# Side-chain changes in a nanobody directed at a DUF6614 family protein

The nanobody covered a largely hydrophobic surface of a DUF6614 family protein from Verrucomicrobium, where helices met β-strands beside a histidine-bearing loop. All structures and binding outcomes described here were computed, not measured.

Target sequence: MTHFHVWFSFKEDIPEQQGLGAVAAFLSKLCKESRAVDFHLARNNGQPPRSKLLPYHAEICFADGEALGSAMKLQAQEGIHAGLHGQMLEVIAQFHVEVFSGIAMHEANTSEAATD

Starting nanobody: QVQLVESGGGSVQAGGSLRLSCVASGDIFNVYNLGWFRQAPGKEREGVAALNTVVGGTYYADSVKGRFTVSLDNAKNTVYLQMNSLKPEDTALYYCAASRSIFSFIRNAEDVDYWGQGTQVTVSA

The predicted pose of the binder on its target:
């Protein structure tokens, strides 16, 4: 799995429901077209109190890095400011992106995470 | 705001090479799509090469494939265009370009959010 993490904010005067609606519409399209496996949206709770991350978070899961790259090439054919991708960009002020590769876990290694 | 500053332009004989540089500054943490456009006299501005830093993917116009290479130095916030086997037809004003998008590639001028001022490349026969 390749995990695409985006922290983001909405432009001034964009209601939360409108902004999240535009984001969810684009991400749902990626999943319906089998370009992404799944996505999750979250609101930053502001915890710990000194967090400098943006107020919203999206995690988009792709099968692998090639799947991510292919999805981006398909979006490029449509255009950056076109369709649901363009509508999402119209509501968003800032992004921050990190990309993670999933780590294969053997069942025996879960005991290493038993410390609380 | 993002500022893009090009350098490395100049005059060269056909068959020669040049390397263009573009230094990005300002709010660059939101800039993941970088590229190069060019405009010859009397022609429209056309896309030459693009790079998306999230996946490292590249795009090239057919007219420059195999001759031009786009690359990035993250430590210097600098995108490069290596131009080899130059032809008189490559004579143009070359622009650095950037887009806010993280999930696409720059292909057309409509995709661009930030432009540099340009650097001249002149290729003599």
């Amino acid at each position: 799995m390749t995990h695409f993490h985006v922290w983001f904010s909405f432009k001034e005067d964009i209601p939360e429901q409108q902004g999240l609606g535009a984001v969810a519409a684009f991400l749902s399209k990626l999943c319906k077209e089998s370009r992404a496996v799944d996505f999750h949206l979250a609101r930053n709770n502001g915890q710990p109190p000194r967090s400098k991350l943006l107020p919203y978070h999206a995690e988009i899961c792709f099968a692998d890095g090639e799947a991510l790259g292919s999805a981006m090439k398909l979006q490029a054919q449509e255009g950056i400011h076109a369709g649901l991708h363009g509508q999402m960009l119209e509501v968003i002020a800032q992004f921050h992106v990190e990309v993670f590769s999933g780590i294969a876990m053997h069942e025996a290694n879960t005991s290493e995470a038993a410390t609380d | 705001q993002v500022q893009l500053v090009e350098s490395g332009g100049g005059s060269v004989q056909a068959g020669g090479s040049l390397r263009l540089s573009c230094v990005a500054s300002g709010d660059i943490f939101n800039v993941y799509n970088l590229g190069w456009f060019r405009q010859a006299p009397g022609k429209e501005r056309e896309g030459v090469a693009a790079l998306n830093t999230v996946v490292g993917g590249t795009y090239y116009a057919d007219s420059v494939k195999g001759r031009f290479t786009v690359s990035l130095d993250n430590a210097k916030n600098t995108v490069y265009l290596q131009m080899n086997s130059l032809k008189p037809e490559d004579t143009a004003l070359y622009y650095c370009a950037a887009s806010r998008s993280i999930f696409s590639f720059i292909r057309n001028a409509e995709d661009v959010d930030y432009w540099g001022q340009g650097t001249q490349v002149t290729v003599s026969a």

Residues are numbered sequentially along each chain, without an antibody numbering scheme. Initially, the binder's CDR3 placed I102 against the target's strands and F103 mainly against its helices, with CDR1 and CDR2 alongside. Each step altered the incumbent, the best design up to that point, and was judged against it.

## Step 1: D113→E

When D113→E was introduced in CDR3, the predicted verdict for binding was severe impairment. The aspartate had formed a hydrogen bond with target H81, whereas the variant could not be placed reliably. Glutamate keeps the charge but adds a methylene, which suggested that reach mattered here.

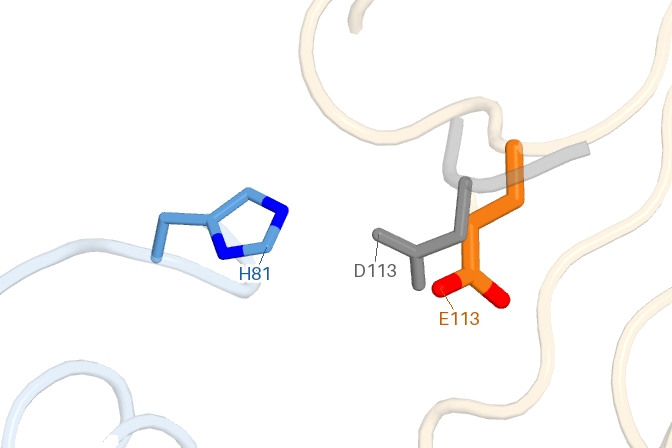
D113→E beside target H81, with the old side chain gray, the new one orange and the target blue. In every panel, a dashed line is a polar contact in that particular model; the description keeps to bonds found in a majority of the models.

## Step 2: R107→F

After R107→F in CDR3, the binder was expected to bind much as before, and the incumbent stayed. Either side chain rested on target A76, so that contact apparently needed no charge. Elsewhere, contacts shifted without net benefit: binder I102, for example, exchanged target V97 for M88 and L89.

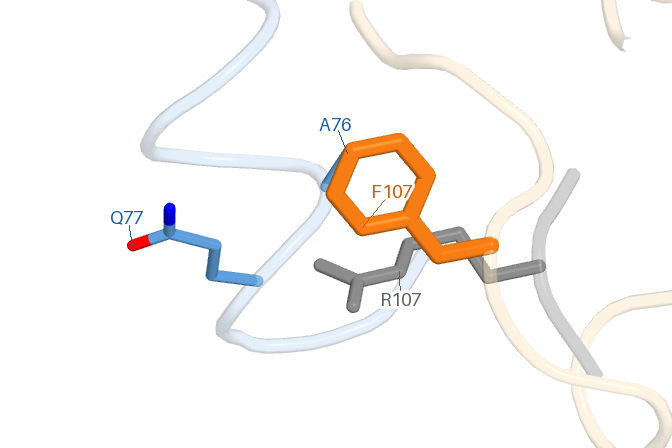
R107→F with target A76 and Q77.

## Step 3: D111→F

The computed effect of D111→F on affinity was strongly detrimental. This CDR3 aspartate had lain against target I80 and hydrogen-bonded to its backbone, and no dependable complex emerged for the variant. A phenyl ring cannot supply that bond and may also have crowded the loop.

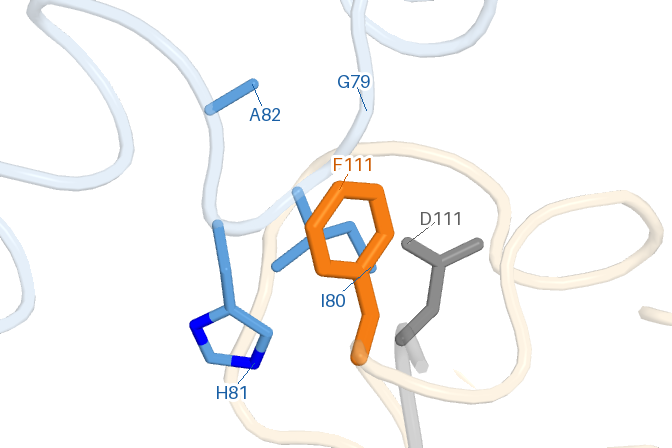
D111→F, superposed on the incumbent's pose, with target G79, I80, H81 and A82.

## Step 4: N33→L

With N33→L in CDR1, the modelled verdict was improved binding, and the change was carried forward. The asparagine had made no persistent contact, but leucine reached target I80, while binder F103 gained target F4. Pairing an aliphatic side chain with the loop's isoleucine probably buried more nonpolar surface without sacrificing an interface bond.

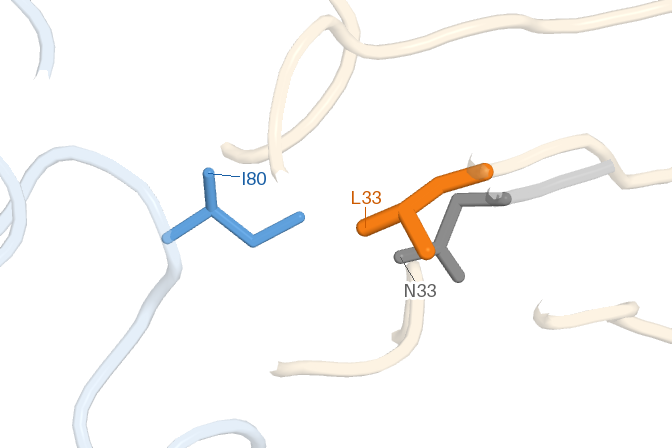
N33→L with target I80.

## Step 5: S99→P and F105→I

After S99→P and F105→I, both in CDR3, the binder was predicted to bind far more loosely. The serine had only grazed target I80 and H81, while the phenylalanine had covered target M72, K73 and A76. The variant's position was uncertain. Proline may have distorted CDR3, but the two changes could not be separated.

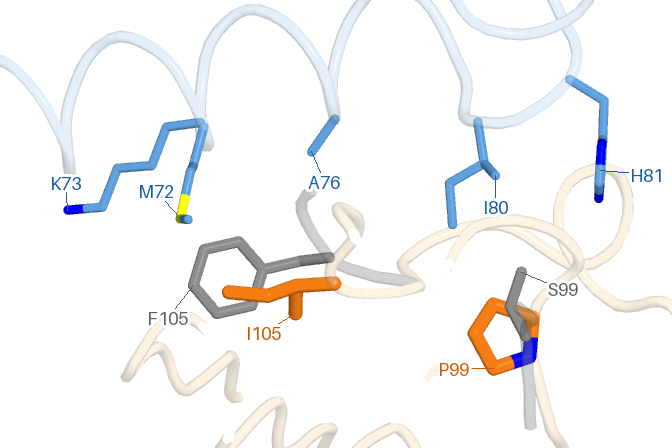
S99→P and F105→I, superposed on the incumbent's pose, with target M72, K73, A76, I80 and H81.

## Step 6: S101→K

For S101→K in CDR3, the expected effect on affinity was very harmful. The serine had sat against target I80 and L89 and hydrogen-bonded to H85. The lysine variant found no convincing placement, plausibly because a long, charged chain could not occupy a space suited to a small hydroxyl.

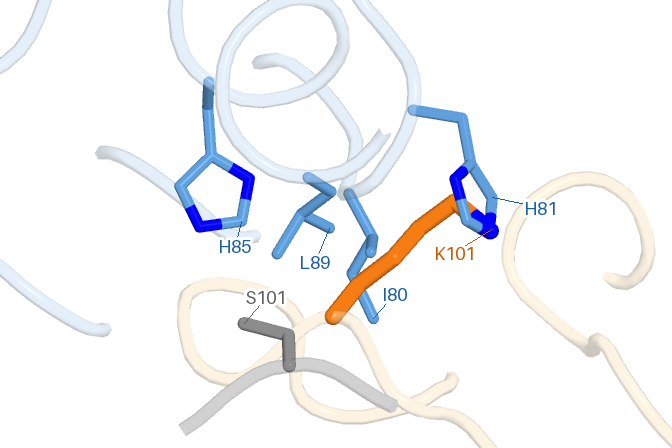
S101→K, superposed on the incumbent's pose, with target I80, H81, H85 and L89.

## Step 7: I102→K and D113→R

When I102→K and D113→R entered CDR3 together, the prediction was a large impairment of binding. The isoleucine had contacted target F4, V6, F95 and V97, and the aspartate had bonded to target H81. No trustworthy arrangement remained. Burying a charge among nonpolar residues, reversing the charge beside the histidine, or both could have been responsible.

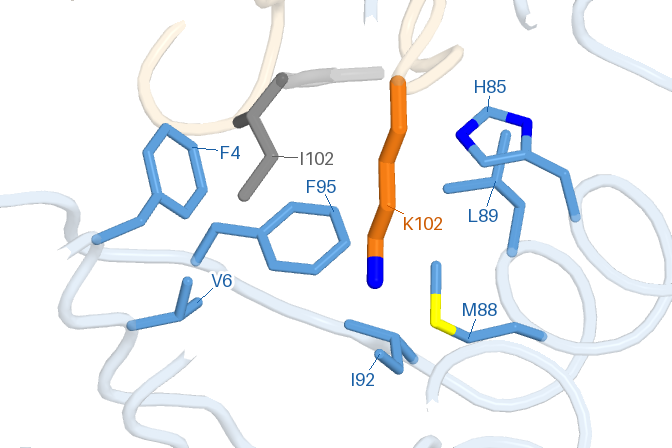
I102→K, superposed on the incumbent's pose, among target residues including F4, V6, M88 and F95.

## Step 8: N30→I

After N30→I in CDR1, modelled binding was about the same, and the change was not kept. The asparagine had touched target Q94 and hydrogen-bonded to the backbone of A93 and F95, whereas isoleucine made no lasting contact. Those bonds perhaps offered little advantage over bonds to water.

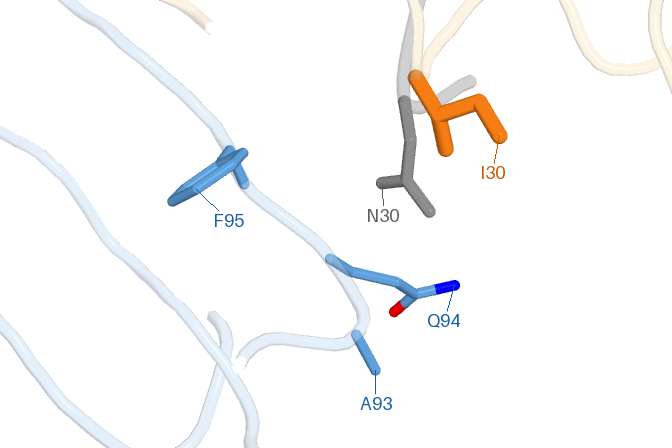
N30→I with target A93, Q94 and F95.

## Step 9: R100→L

The predicted effect of R100→L on affinity was detrimental. Although close to the like charge of target K11, this CDR3 arginine had hydrogen-bonded to the backbone of target L89 and I92. Leucine merely brushed target L89 and F95, and binder F103 lost target L68. The bonds seemed to outweigh any repulsion.

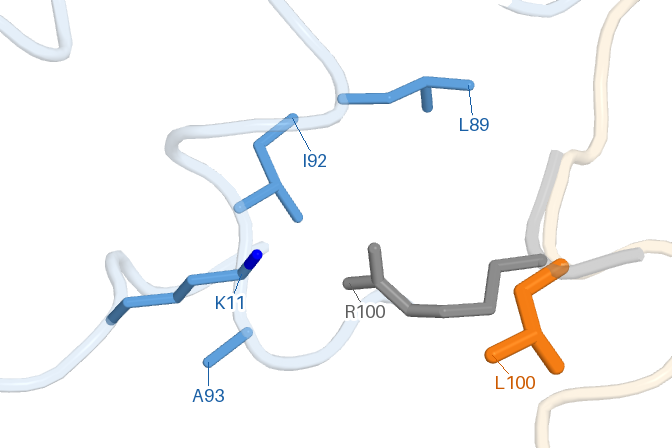
R100→L with target K11, L89, I92 and A93.

## Step 10: N30→L and D113→M

With N30→L in CDR1 and D113→M in CDR3, the computed verdict was greatly impaired binding. The original residues had bonded to the target's A93 and F95 backbone and to its H81, respectively, and the variant had no well-defined binding mode. Since binder position 30 had tolerated isoleucine, losing the aspartate was the likelier cause, though this step did not isolate it.

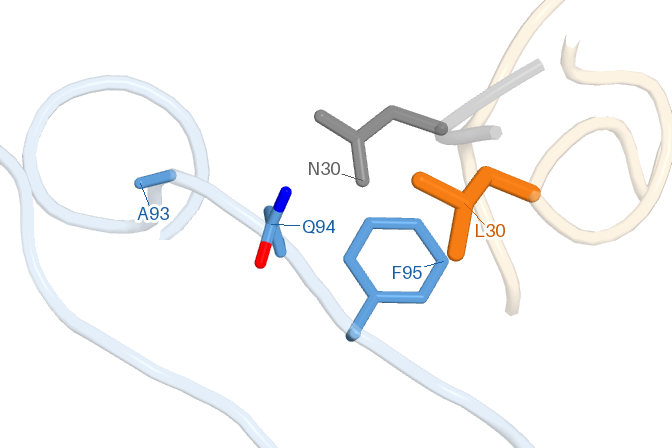
N30→L with target A93, Q94 and F95.

## Step 11: G57→L

After G57→L in CDR2, the binder was predicted to bind more tightly, and the change joined N33→L in the incumbent. Glycine had made no regular contact, while leucine met target G69. A helical glycine leaves an open patch of surface, which the added side chain plausibly covered.

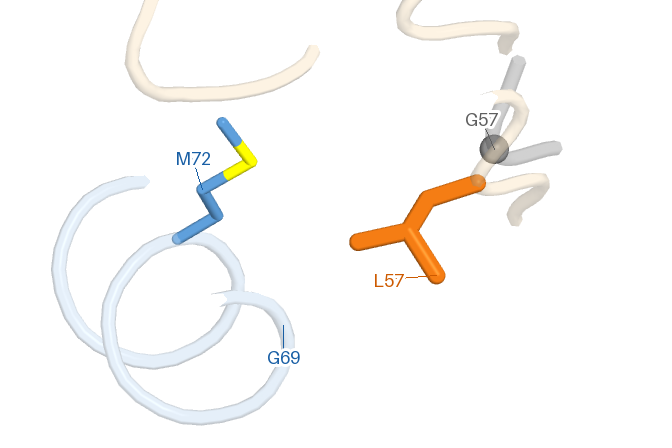
G57→L with target G69 and M72.

## Step 12: V54→I

The modelled effect of V54→I on affinity was unfavorable. At this CDR2 position, both residues contacted target F4 and V97, and the variant also brought binder S101 against target I80. The contacts did not explain the decline.

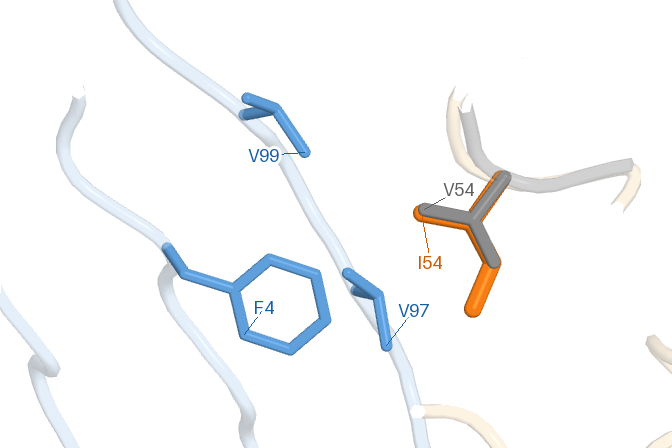
V54→I with target F4, V97 and V99.

## Step 13: F29→Y and S104→R

When F29→Y in CDR1 was combined with S104→R in CDR3, the expected verdict for binding was severe impairment. The phenylalanine had scarcely reached target F95, while the serine had bonded to the backbone of target A76 and leaned on I80. The variant could not be positioned with confidence. Arginine may have been too bulky, although the tyrosine's part remained unknown.

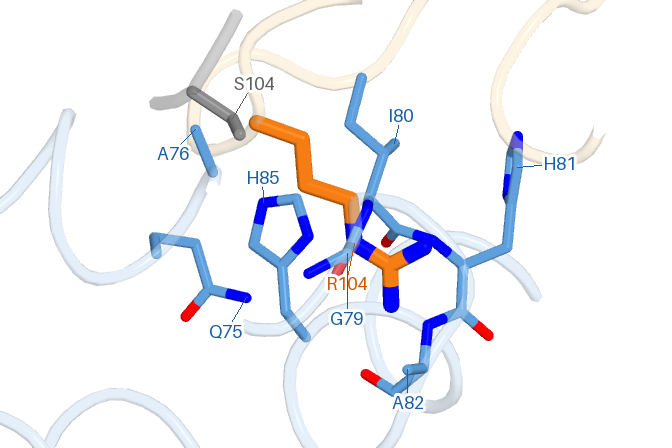
S104→R, superposed on the incumbent's pose, among target residues including Q75, A76, I80 and H85.

## Step 14: S104→H

After S104→H alone, the binder was computed to bind much more weakly. Histidine contacted target Q75, A76, G79 and I80, and bonded to the backbone of E78 instead of A76. Other contacts appeared too, but binder N30 lost its bond to target A93, binder L33 left target I80, and binder N52 left target M72. The larger ring apparently fitted only by shifting the wider interface.

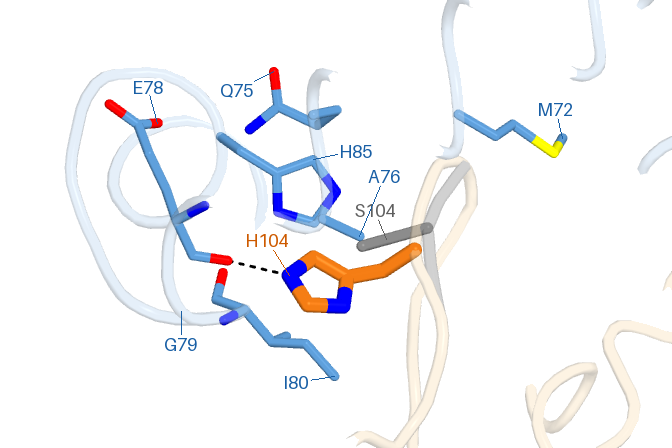
S104→H among target residues including Q75, A76, E78, G79 and I80.

## Step 15: I102→F and F105→L

The joint effect of I102→F and F105→L on predicted affinity was beneficial, and both CDR3 changes were retained. Binder F102 kept the isoleucine's contacts with target F4, V6, F95 and V97 and added M88. Binder L105 only skimmed target M72, A76 and I80, giving up the former ring's packing on the helix. Meanwhile, binder Y32 gained a bond to the backbone of target V97, and binder L57 reached target K73. Fuller occupation of the hydrophobic pocket was a plausible explanation, but neither change was tested alone.

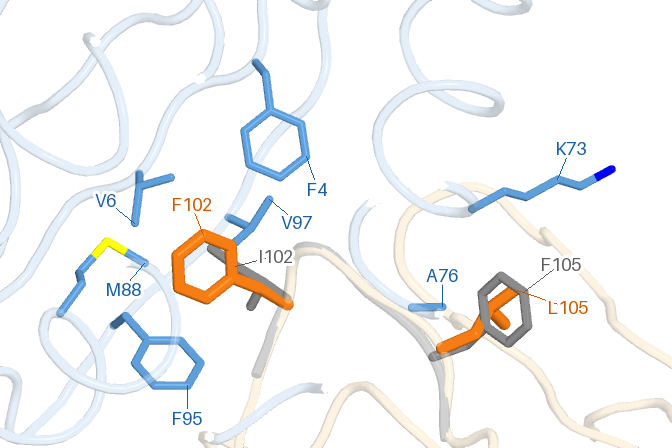
I102→F and F105→L with target F4, V6, K73, A76, M88, F95 and V97.

## Step 16: E110→S

With E110→S in CDR3, the prediction for binding was essentially no change, so the glutamate stayed. Both residues made only glancing contact with target H81, suggesting that this peripheral charge contributed little.

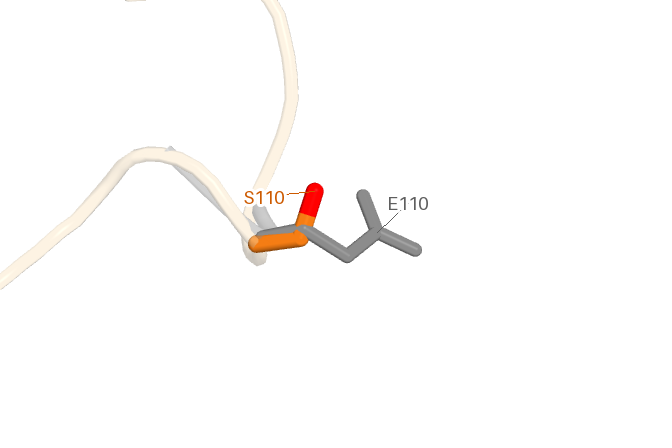
E110→S, with no target residue near enough to be drawn.

## Step 17: S104→G

After S104→G, the binder was expected to bind about as well as the incumbent, which was retained. The serine's bond to target A76 disappeared, leaving glycine in faint contact with target M72, A76 and I80. Binder R100 lost its bond to target I92 and its proximity to K11, and binder F103 lost target F4. Set beside the histidine and arginine variants, this implied that small size mattered more here than the hydrogen bond.

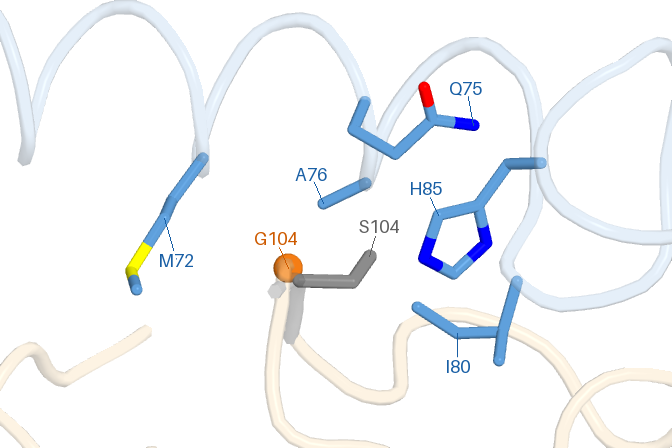
S104→G with target M72, Q75, A76, I80 and H85.

## The design combining N33→L, G57→L, I102→F and F105→L

The best design carried these four changes. Its predicted binding was far better than that of the starting nanobody, and its interface was modelled with confidence.

Final sequence: QVQLVESGGGSVQAGGSLRLSCVASGDIFNVYLLGWFRQAPGKEREGVAALNTVVGLTYYADSVKGRFTVSLDNAKNTVYLQMNSLKPEDTALYYCAASRSFFSLIRNAEDVDYWGQGTQVTVSA

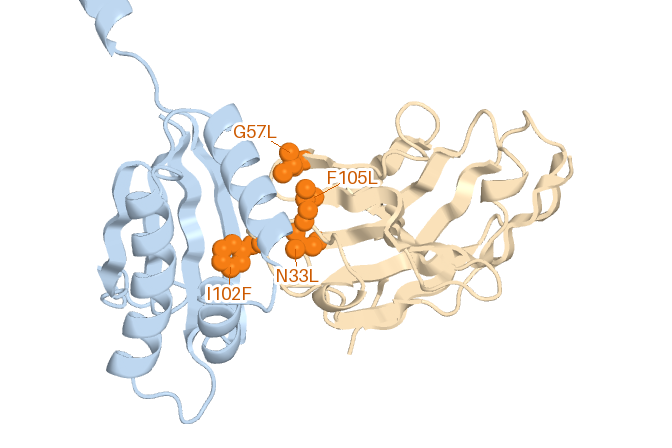
The whole final complex, with the target pale blue, the binder pale orange and the side chains that differ from the start as orange spheres.

The predictions favored an aromatic core, with binder F102 (introduced alongside L105) on the target's strands and the unvaried F103 mainly among its helices. They also favored leucines at binder positions 33 and 57, which extended nonpolar contact to target I80 and the helix bearing M72. At binder position 54, valine was preferred to isoleucine.

Around this core, the predictions favored keeping particular polar residues on the binder: R100 for its bonds to the target backbone, serine at 101, aspartates at 111 and 113 facing target I80 and H81, and a small residue at 104. Binder positions 30, 107 and 110 tolerated the single changes tried. The changes to avoid were added bulk at binder positions 101 and 104, hydrophobic replacements for R100 or D111, even a modest lengthening of D113 and, less certainly, a charge at 102 or proline at 99.